# Side-chain replacements in a nanobody against a DUF4936 family protein

Our target is a DUF4936 family protein from Pseudomonadota, possibly just one domain of it.

Target sequence: MVSYYIYYRVRPDLAPSAARATLGALQAALARRTGVRGRLLHRADDAATFMEIYDDVSDADRFEDALRDEVDAHRADELLVPGTSRHMERFVPCA

Starting nanobody, numbered sequentially along the chain: QVQLVESGGGLVQAGGSLRLSCTASGRTSSIYAMAWFRQAPGKERDRVSAINLKSGRPWYHDSVKGRFTISRDNAKNTVYLQMNSLKPEDTAVYYCAAGNWNMPLEESDVDYWGQGTQVTVSS

Folding the sequences together gives this model.
């Protein structure tokens, strides 16, 4: 099982509610396709820095394909500070 | 493994055009995006353009938007960068890059790099 931690900074000229609406729609579509419900957080000291969390995903390849599709379909890259990207970290249980 | 081979670099006068090509070979099913980066002497390597290989949706750095066009030919595993209205500040080594993550494909997310091709724009 793999847990995904995805972080990025959203353009400061974008209303936070608009960013959350797009990211919420992305996560809803992902849950519908894969059954994986995500969480959306921002840094306590920076409301423009977001973290998406997807815990204990059993079919990593299928989930990652769906994630790439939905990120593209929702144009999530256009939310970002120009010249930056979504950073993904994969974690597994220690044992 | 994926190998990336660039071509099309060279010397051109300001206002001119060049077309870069990058052909991917090997386990190309492991890549979802391809991109062009550039590095001018004494500067950090920076993103130029990227393309989602599945959807064909492009991305452009603001400094090249309207002048550069990225495209793909999936049958040939090749992406192209058409560079028009070239300026001396476009002078750099251009690198093809590929990865399995979404655009714009930040440098830390690149899995495979090409050797680079020199583009020189004279004033």
């Amino acid at each position: 099982m793999v847990s995904y931690y995805i972080y990025y900074r959203v353009r400061p000229d974008l209303a936070p509610s608009a960013a959350r609406a797009t990211l919420g729609a992305l996560q809803a579509a992902l849950a519908r396709r894969t059954g994986v419900r995500g969480r959306l957080l921002h840094r306590a000291d920076d409301a423009a820095t977001f973290m998406e969390i997807y815990d204990d995903v059993s079919d990593a390849d299928r989930f990652e394909d769906a994630l790439r599709d939905e990120v593209d379909a929702h144009r999530a890259d256009e939310l970002l500070v120009p010249g930056t990207s979504r950073h993904m970290e994969r974690f597994v249980p220690c044992a | 493994q994926v190998q990336l081979v660039e071509s099309g670099g060279g010397l051109v006068q300001a206002g001119g055009s060049l077309r870069l090509s990058c052909t991917a070979s090997g386990r190309t099913s492991s890549i979802y995006a391809m991109a062009w980066f550039r590095q001018a002497p004494g500067k950090e390597r920076d993103r130029v353009s990227a393309i989602n290989l599945k959807s064909g949706r492009p991305w452009y750095h603001d400094s090249v938007k309207g002048r550069f066009t990225i495209s793909r030919d999936n049958a040939k595993n090749t992406v192209y960068l058409q560079m028009n209205s070239l300026k001396p500040e476009d002078t750099a080594v251009y690198y093809c890059a590929a990865g399995n993550w979404n655009m714009p494909l930040e440098e830390s997310d690149v899995d495979y790099w090409g050797q680079g091709t020199q583009v020189t724009v004279s004033s």

Every structure and outcome we discuss is computed, and none is backed by an experiment.

## Round 1: N to A at position 100, W to S at position 101

As a result of these CDR3 replacements, predicted affinity is lost, and we keep the starting nanobody as the parent sequence. In the parent, the backbone of N100 hydrogen-bonds to target R68. W101 packs against target L67, R68 and M88 and bonds to the R86 backbone. The variant cannot be placed confidently, plausibly because serine covers so little of that surface, though both residues change together.

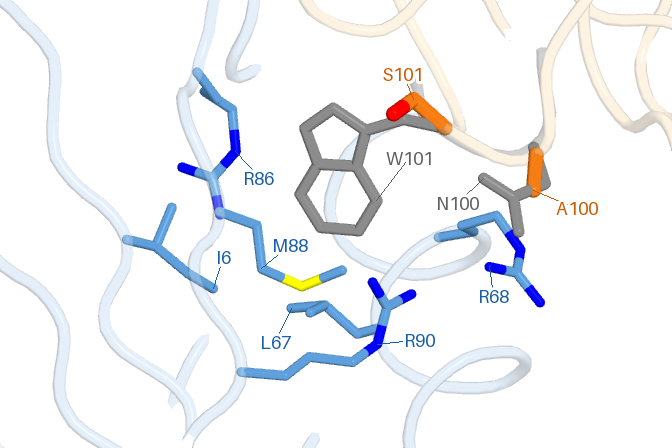
W to S at position 101 and N to A at position 100, overlaid on the parent's pose near target L67, R68, R86 and M88, with old side chains gray, new ones orange and target residues blue. Throughout, dashed lines are the polar contacts of just the one model drawn; the text goes by what most predictions agree on, which may be fewer bonds.

## Round 2: K to H at position 54, R to P at position 57, E to L at position 106

With this variant, binding is expected to decrease relative to the parent sequence. Look at the parent's CDR2: K54 forms a salt bridge with target D69, and R57 with D72, D77 and E78. In CDR3, E106 hydrogen-bonds to target S85. No reliable pose emerges, and removing two positive charges from an acidic surface is a likely reason.

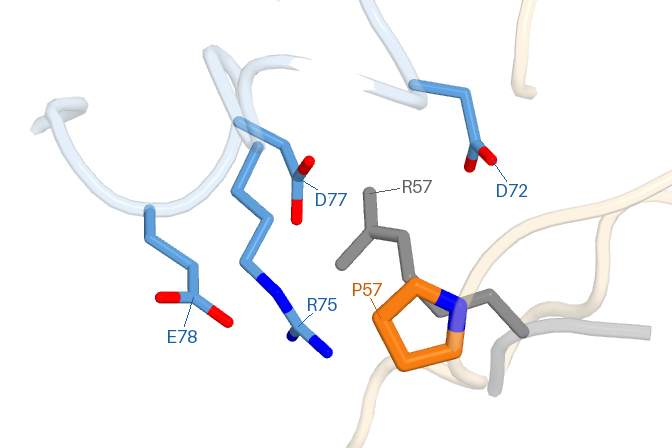
R to P at position 57, overlaid on the parent's pose beside target D72, R75, D77 and E78.

## Round 3: N to A at position 52, D to F at position 109

If we apply this pair, predicted binding goes down. N52 in CDR2 hydrogen-bonds to target D72, while D109 in CDR3 only grazes target S85. Alanine gives up that bond and phenylalanine adds bulk beside a polar loop. Either could underlie the uncertain placement.

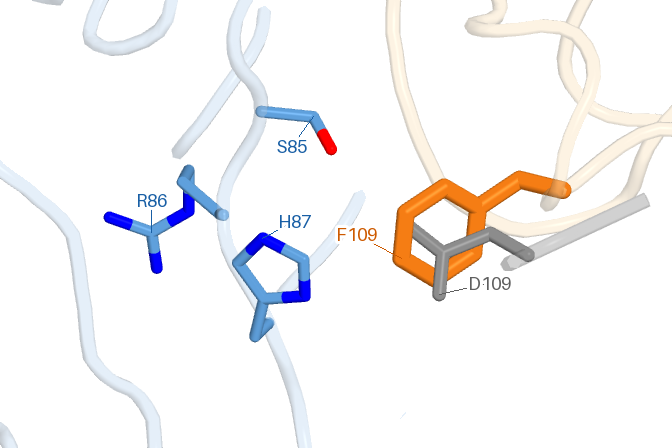
D to F at position 109, beside target S85, R86 and H87.

## Round 4: W to E at position 59, S to G at position 108

These replacements cost us predicted affinity and leave no trustworthy pose. W59 in CDR2 just brushes target D77, and S108 in CDR3 has no lasting contact, so the contacts explain little. Perhaps the new glutamate is repelled by D77.

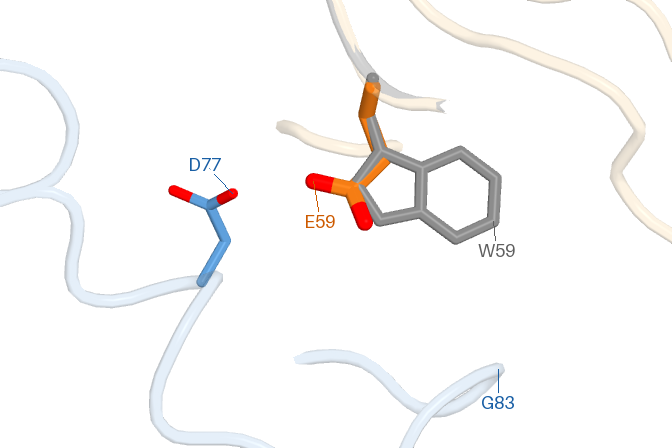
W to E at position 59, overlaid on the parent's pose near target D77 and G83.

## Round 5: P to N at position 104

With asparagine here, binding is expected to fall below the parent's. P104 in CDR3 lies only lightly against target D77, T84 and S85, yet the variant has no convincing pose. Proline restricts the backbone, so it may be holding the loop in shape.

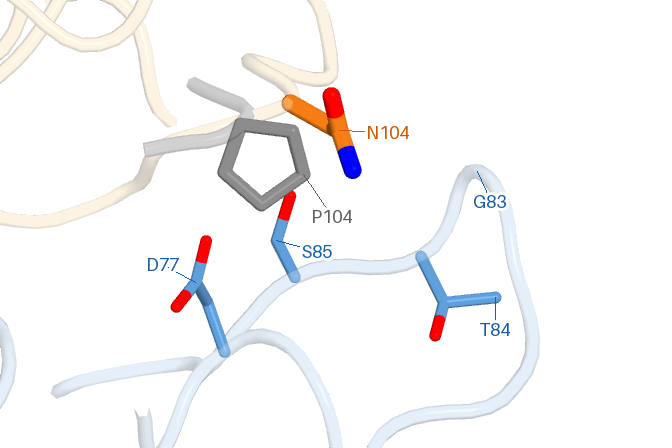
P to N at position 104, near target D77, G83, T84 and S85.

## Round 6: N to Q at position 52, P to R at position 104

If both go in, modelled binding drops and the pose is unresolved. Glutamine keeps the amide with which N52 bonds to target D72, but on a longer arm. Arginine could in principle pair with target D77, but it displaces the proline. We cannot separate the two effects.

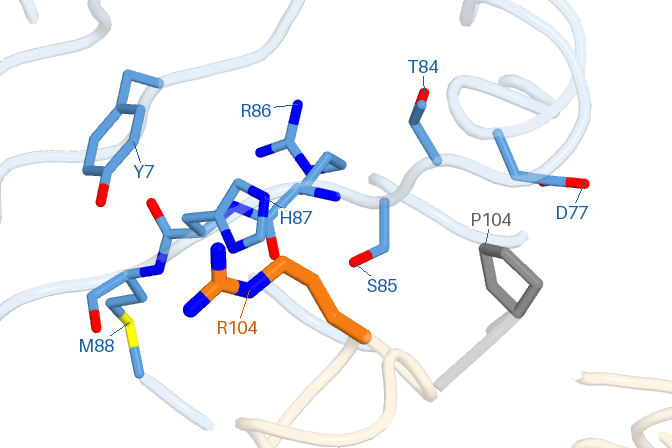
P to R at position 104, overlaid on the parent's pose near target D77 and T84 through M88.

## Round 7: P to Y at position 104

As a result of this replacement, predicted affinity again falls. Tyrosine offers more surface to the target's D77, T84 and S85, but yields no dependable pose. Polar, charged and aromatic substitutes have now all appeared in weaker predictions, which points toward proline's backbone role.

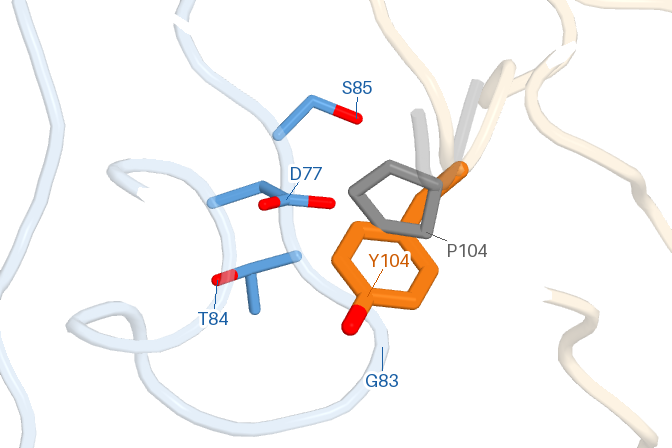
P to Y at position 104, near target D77, G83, T84 and S85.

## Round 8: N to W at position 102

With tryptophan at this CDR3 position, binding is expected to increase, and the variant becomes the parent sequence. N102 touches target R68 and V71 and bonds to the R68 backbone. W102 instead packs against L67, V71 and R86 and bonds to the R86 backbone. The large ring probably covers this partly hydrophobic patch better while keeping a polar link.

The neighbours adjust too. Binder W101 gains packing with target E64, E106 with G83, and D109 bonds to S85. Meanwhile, framework R47 stops packing against target G83, and binder R57 against D72 and R75.

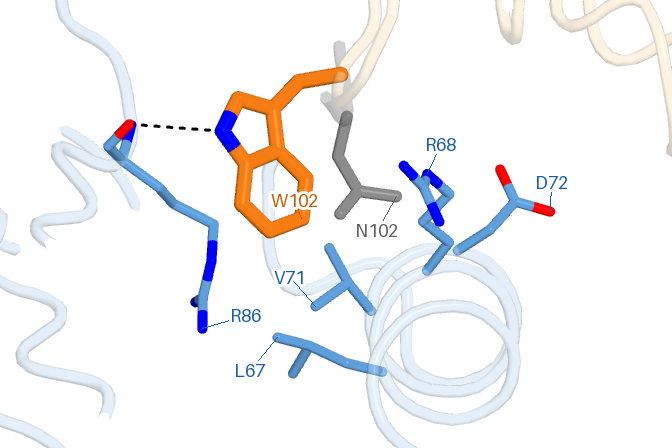
N to W at position 102, among target L67, R68, V71, D72 and R86.

## Round 9: S to G at position 55

If we make this CDR2 replacement, predicted binding goes down sharply, with no credible pose. The parent's S55 hydrogen-bonds to target D72. Glycine has no hydroxyl and loosens the backbone, so we infer that this small, well-placed donor matters a great deal.

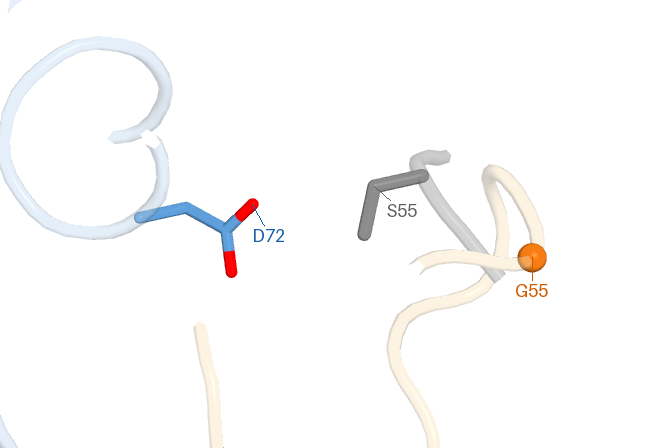
S to G at position 55, overlaid on the parent's pose beside target D72.

## Round 10: Y to K at position 32, N to V at position 52, M to F at position 103

Together, these replacements gain predicted affinity, and we carry all three forward. In CDR1, Y32 packs against target R68 and bonds to its backbone. K32 keeps the packing and trades the bond for a salt bridge with target D65, though it brings its charge close to R68.

V52 rests against target D72 where asparagine made a hydrogen bond, so that bond appears dispensable. In CDR3, F103 packs against target D77, whereas methionine had no stable contact. Binder R57 also regains its packing with target R75. The credit belongs to the set.

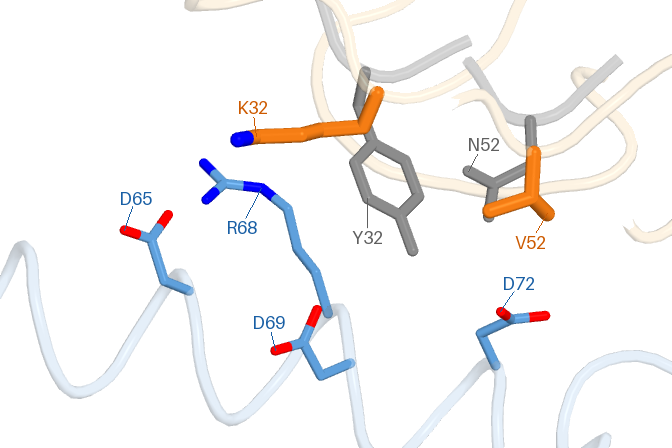
Y to K at position 32 and N to V at position 52, near target D65, R68, D69 and D72.

## Round 11: N to G at position 100, W to N at position 102, F to R at position 103

For this variant, binding is expected to decrease steeply, and no pose stands out. We remove the W102 ring from target V71, R86 and M88, and the F103 ring from D77. Glycine may also loosen the backbone that bonds to target R68. Losing the tryptophan probably contributes, given what it added alone.

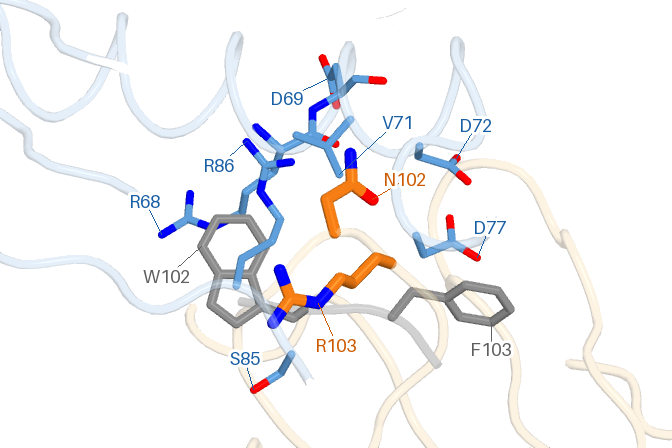
W to N at position 102 and F to R at position 103, overlaid on the parent's pose near target V71, D72, D77 and R86.

## Round 12: P to N at position 104

If we apply this replacement to the current parent sequence, predicted binding plunges. P104 now packs against target D77, and with asparagine the nanobody finds no settled position. The proline may both supply contact and orient the aromatic residues just before it.

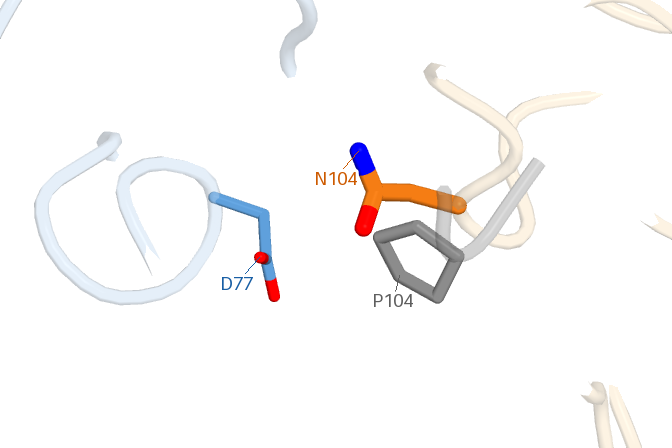
P to N at position 104, overlaid on the parent's pose beside target D77.

## Round 13: N to K at position 100, F to Y at position 103

As a result of this pair, much of the predicted affinity is lost, along with a believable pose. N100 bonds to target R68 through its backbone, and lysine could put a repelling charge near that arginine. Tyrosine adds a hydroxyl to the ring lying on target D77, where it may not fit. Neither is tested alone.

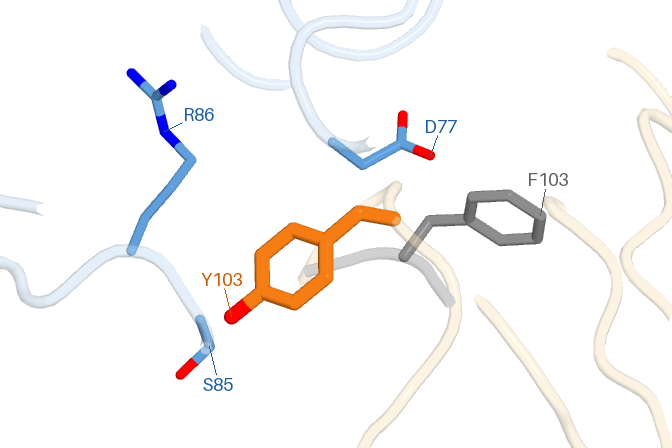
F to Y at position 103, overlaid on the parent's pose near target D77, S85 and R86.

## Round 14: S to N at position 55, R to K at position 57

With these two, binding is expected to fall far below the parent's, and the placement is unreliable. Both look conservative. But asparagine is larger than the serine that bonds to target D72, and lysine lacks the broad guanidinium group with which R57 bridges target D72, D77 and E78. Geometry seems to matter here as well as charge.

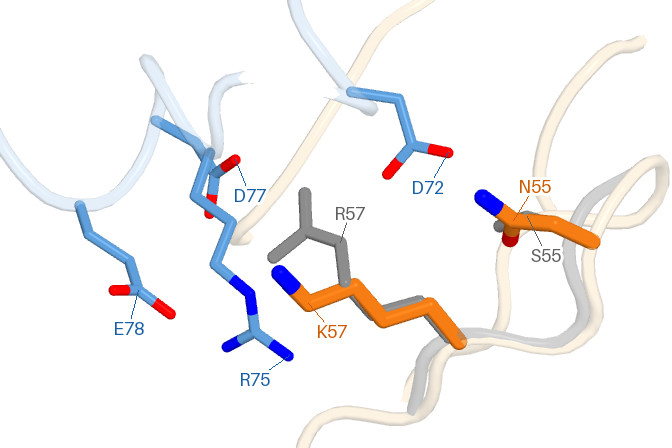
R to K at position 57 and S to N at position 55, overlaid on the parent's pose near target D72, R75, D77 and E78.

## Round 15: K to Y at position 32, E to I at position 106

If we apply this pair, predicted binding goes up substantially, giving us a new parent sequence. The restored Y32 packs against target R68, giving up the salt bridge to D65 but removing the like-charge encounter. By this stage E106 only packs against target G83, whereas I106 lies along G83, T84 and S85. Less repulsion and broader packing could both contribute.

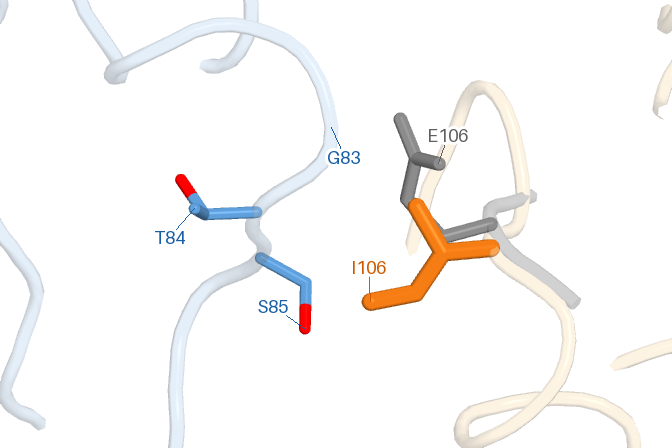
E to I at position 106, beside target G83, T84 and S85.

## Round 16: Y to G at position 32, S to L at position 55, D to Q at position 109

These replacements bring a large loss of predicted affinity and no well-defined pose. Glycine strips away the ring lying on target R68, leucine cannot hydrogen-bond to target D72, and glutamine alters the residue bonded to target S85. The loss fits the earlier sensitivity of position 55, without isolating it.

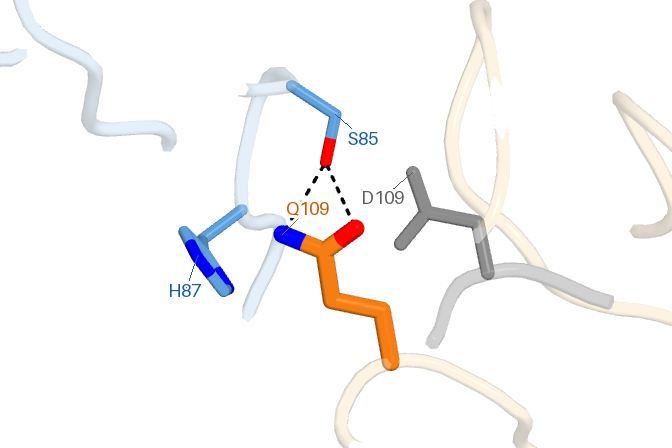
D to Q at position 109, beside target S85 and H87.

## Round 17: D to K at position 109

With lysine here, binding is expected to stay about level, and we keep the parent sequence. D109 hydrogen-bonds to target S85. K109 instead packs against S85 and H87 and bonds to H87, while binder P104 gains packing with target D77. The new contacts apparently compensate for the old one, even with the charge reversed.

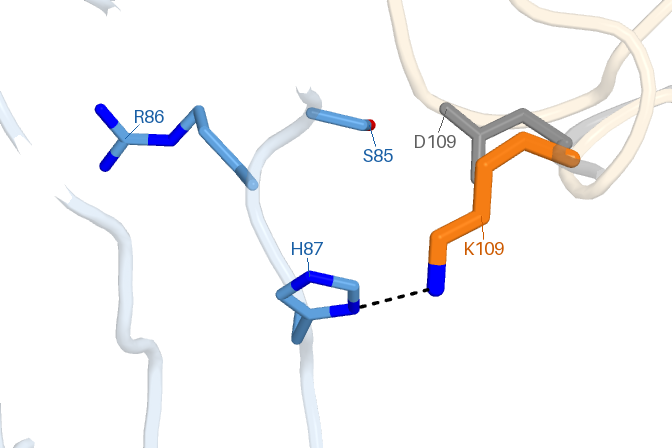
D to K at position 109, beside target S85, R86 and H87.

## Round 18: R to L at position 57, D to E at position 109

If these go in, predicted binding drops heavily, and the pose becomes doubtful. Leucine cannot make the salt bridges from R57 to target D72, D77 and E78, while glutamate lengthens the side chain bonded to target S85. Since position 109 tolerates lysine, losing the arginine is the likelier cause.

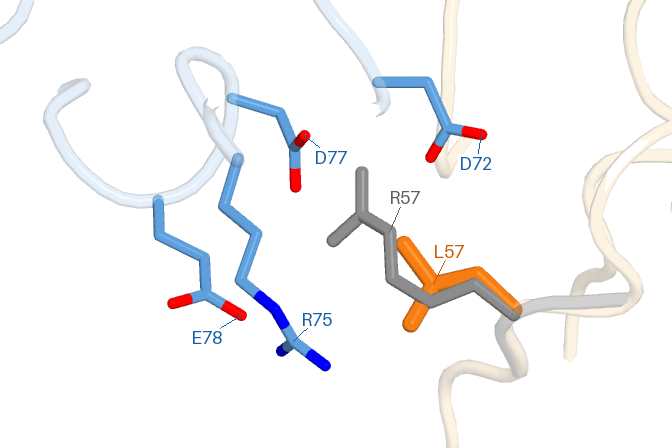
R to L at position 57, overlaid on the parent's pose beside target D72, R75, D77 and E78.

## What this target wants from a binder

Our best design comes from round 15 and differs from the start at V52, W102, F103 and I106. It has a confidently modelled interface and is predicted to bind far better than the starting nanobody.

Final sequence: QVQLVESGGGLVQAGGSLRLSCTASGRTSSIYAMAWFRQAPGKERDRVSAIVLKSGRPWYHDSVKGRFTISRDNAKNTVYLQMNSLKPEDTAVYYCAAGNWWFPLIESDVDYWGQGTQVTVSS

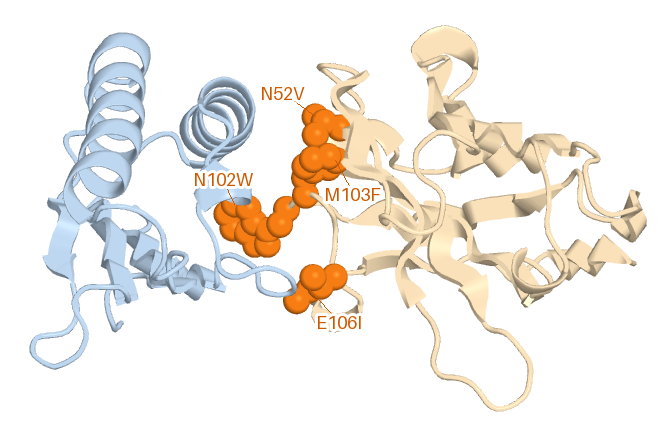
The whole final complex, with the target pale blue, the nanobody pale orange and the side chains that differ from the start as orange spheres.

The predictions favor positive charge and precise hydrogen bonding against the target's acidic helical surface. In CDR2, that means K54 opposite target D69, S55 bonded to D72, and R57 bridging D72, D77 and E78, with a compact V52 alongside.

Elsewhere, they favor broad packing. Binder W101 covers target E64, L67, R68 and M88, and W102 lies against R86 and M88 while bonding to the R86 backbone. Binder F103 rests on target D77, I106 follows the G83 to S85 loop, and Y32 sits against R68, which the N100 backbone also holds. Position 109 accepts either aspartate or lysine.

The predictions argue against replacing binder P104 or S55, or shrinking W102. With less certainty, because these changes come in combinations, they also discourage losing W101 or R57 and placing positive charge beside target R68.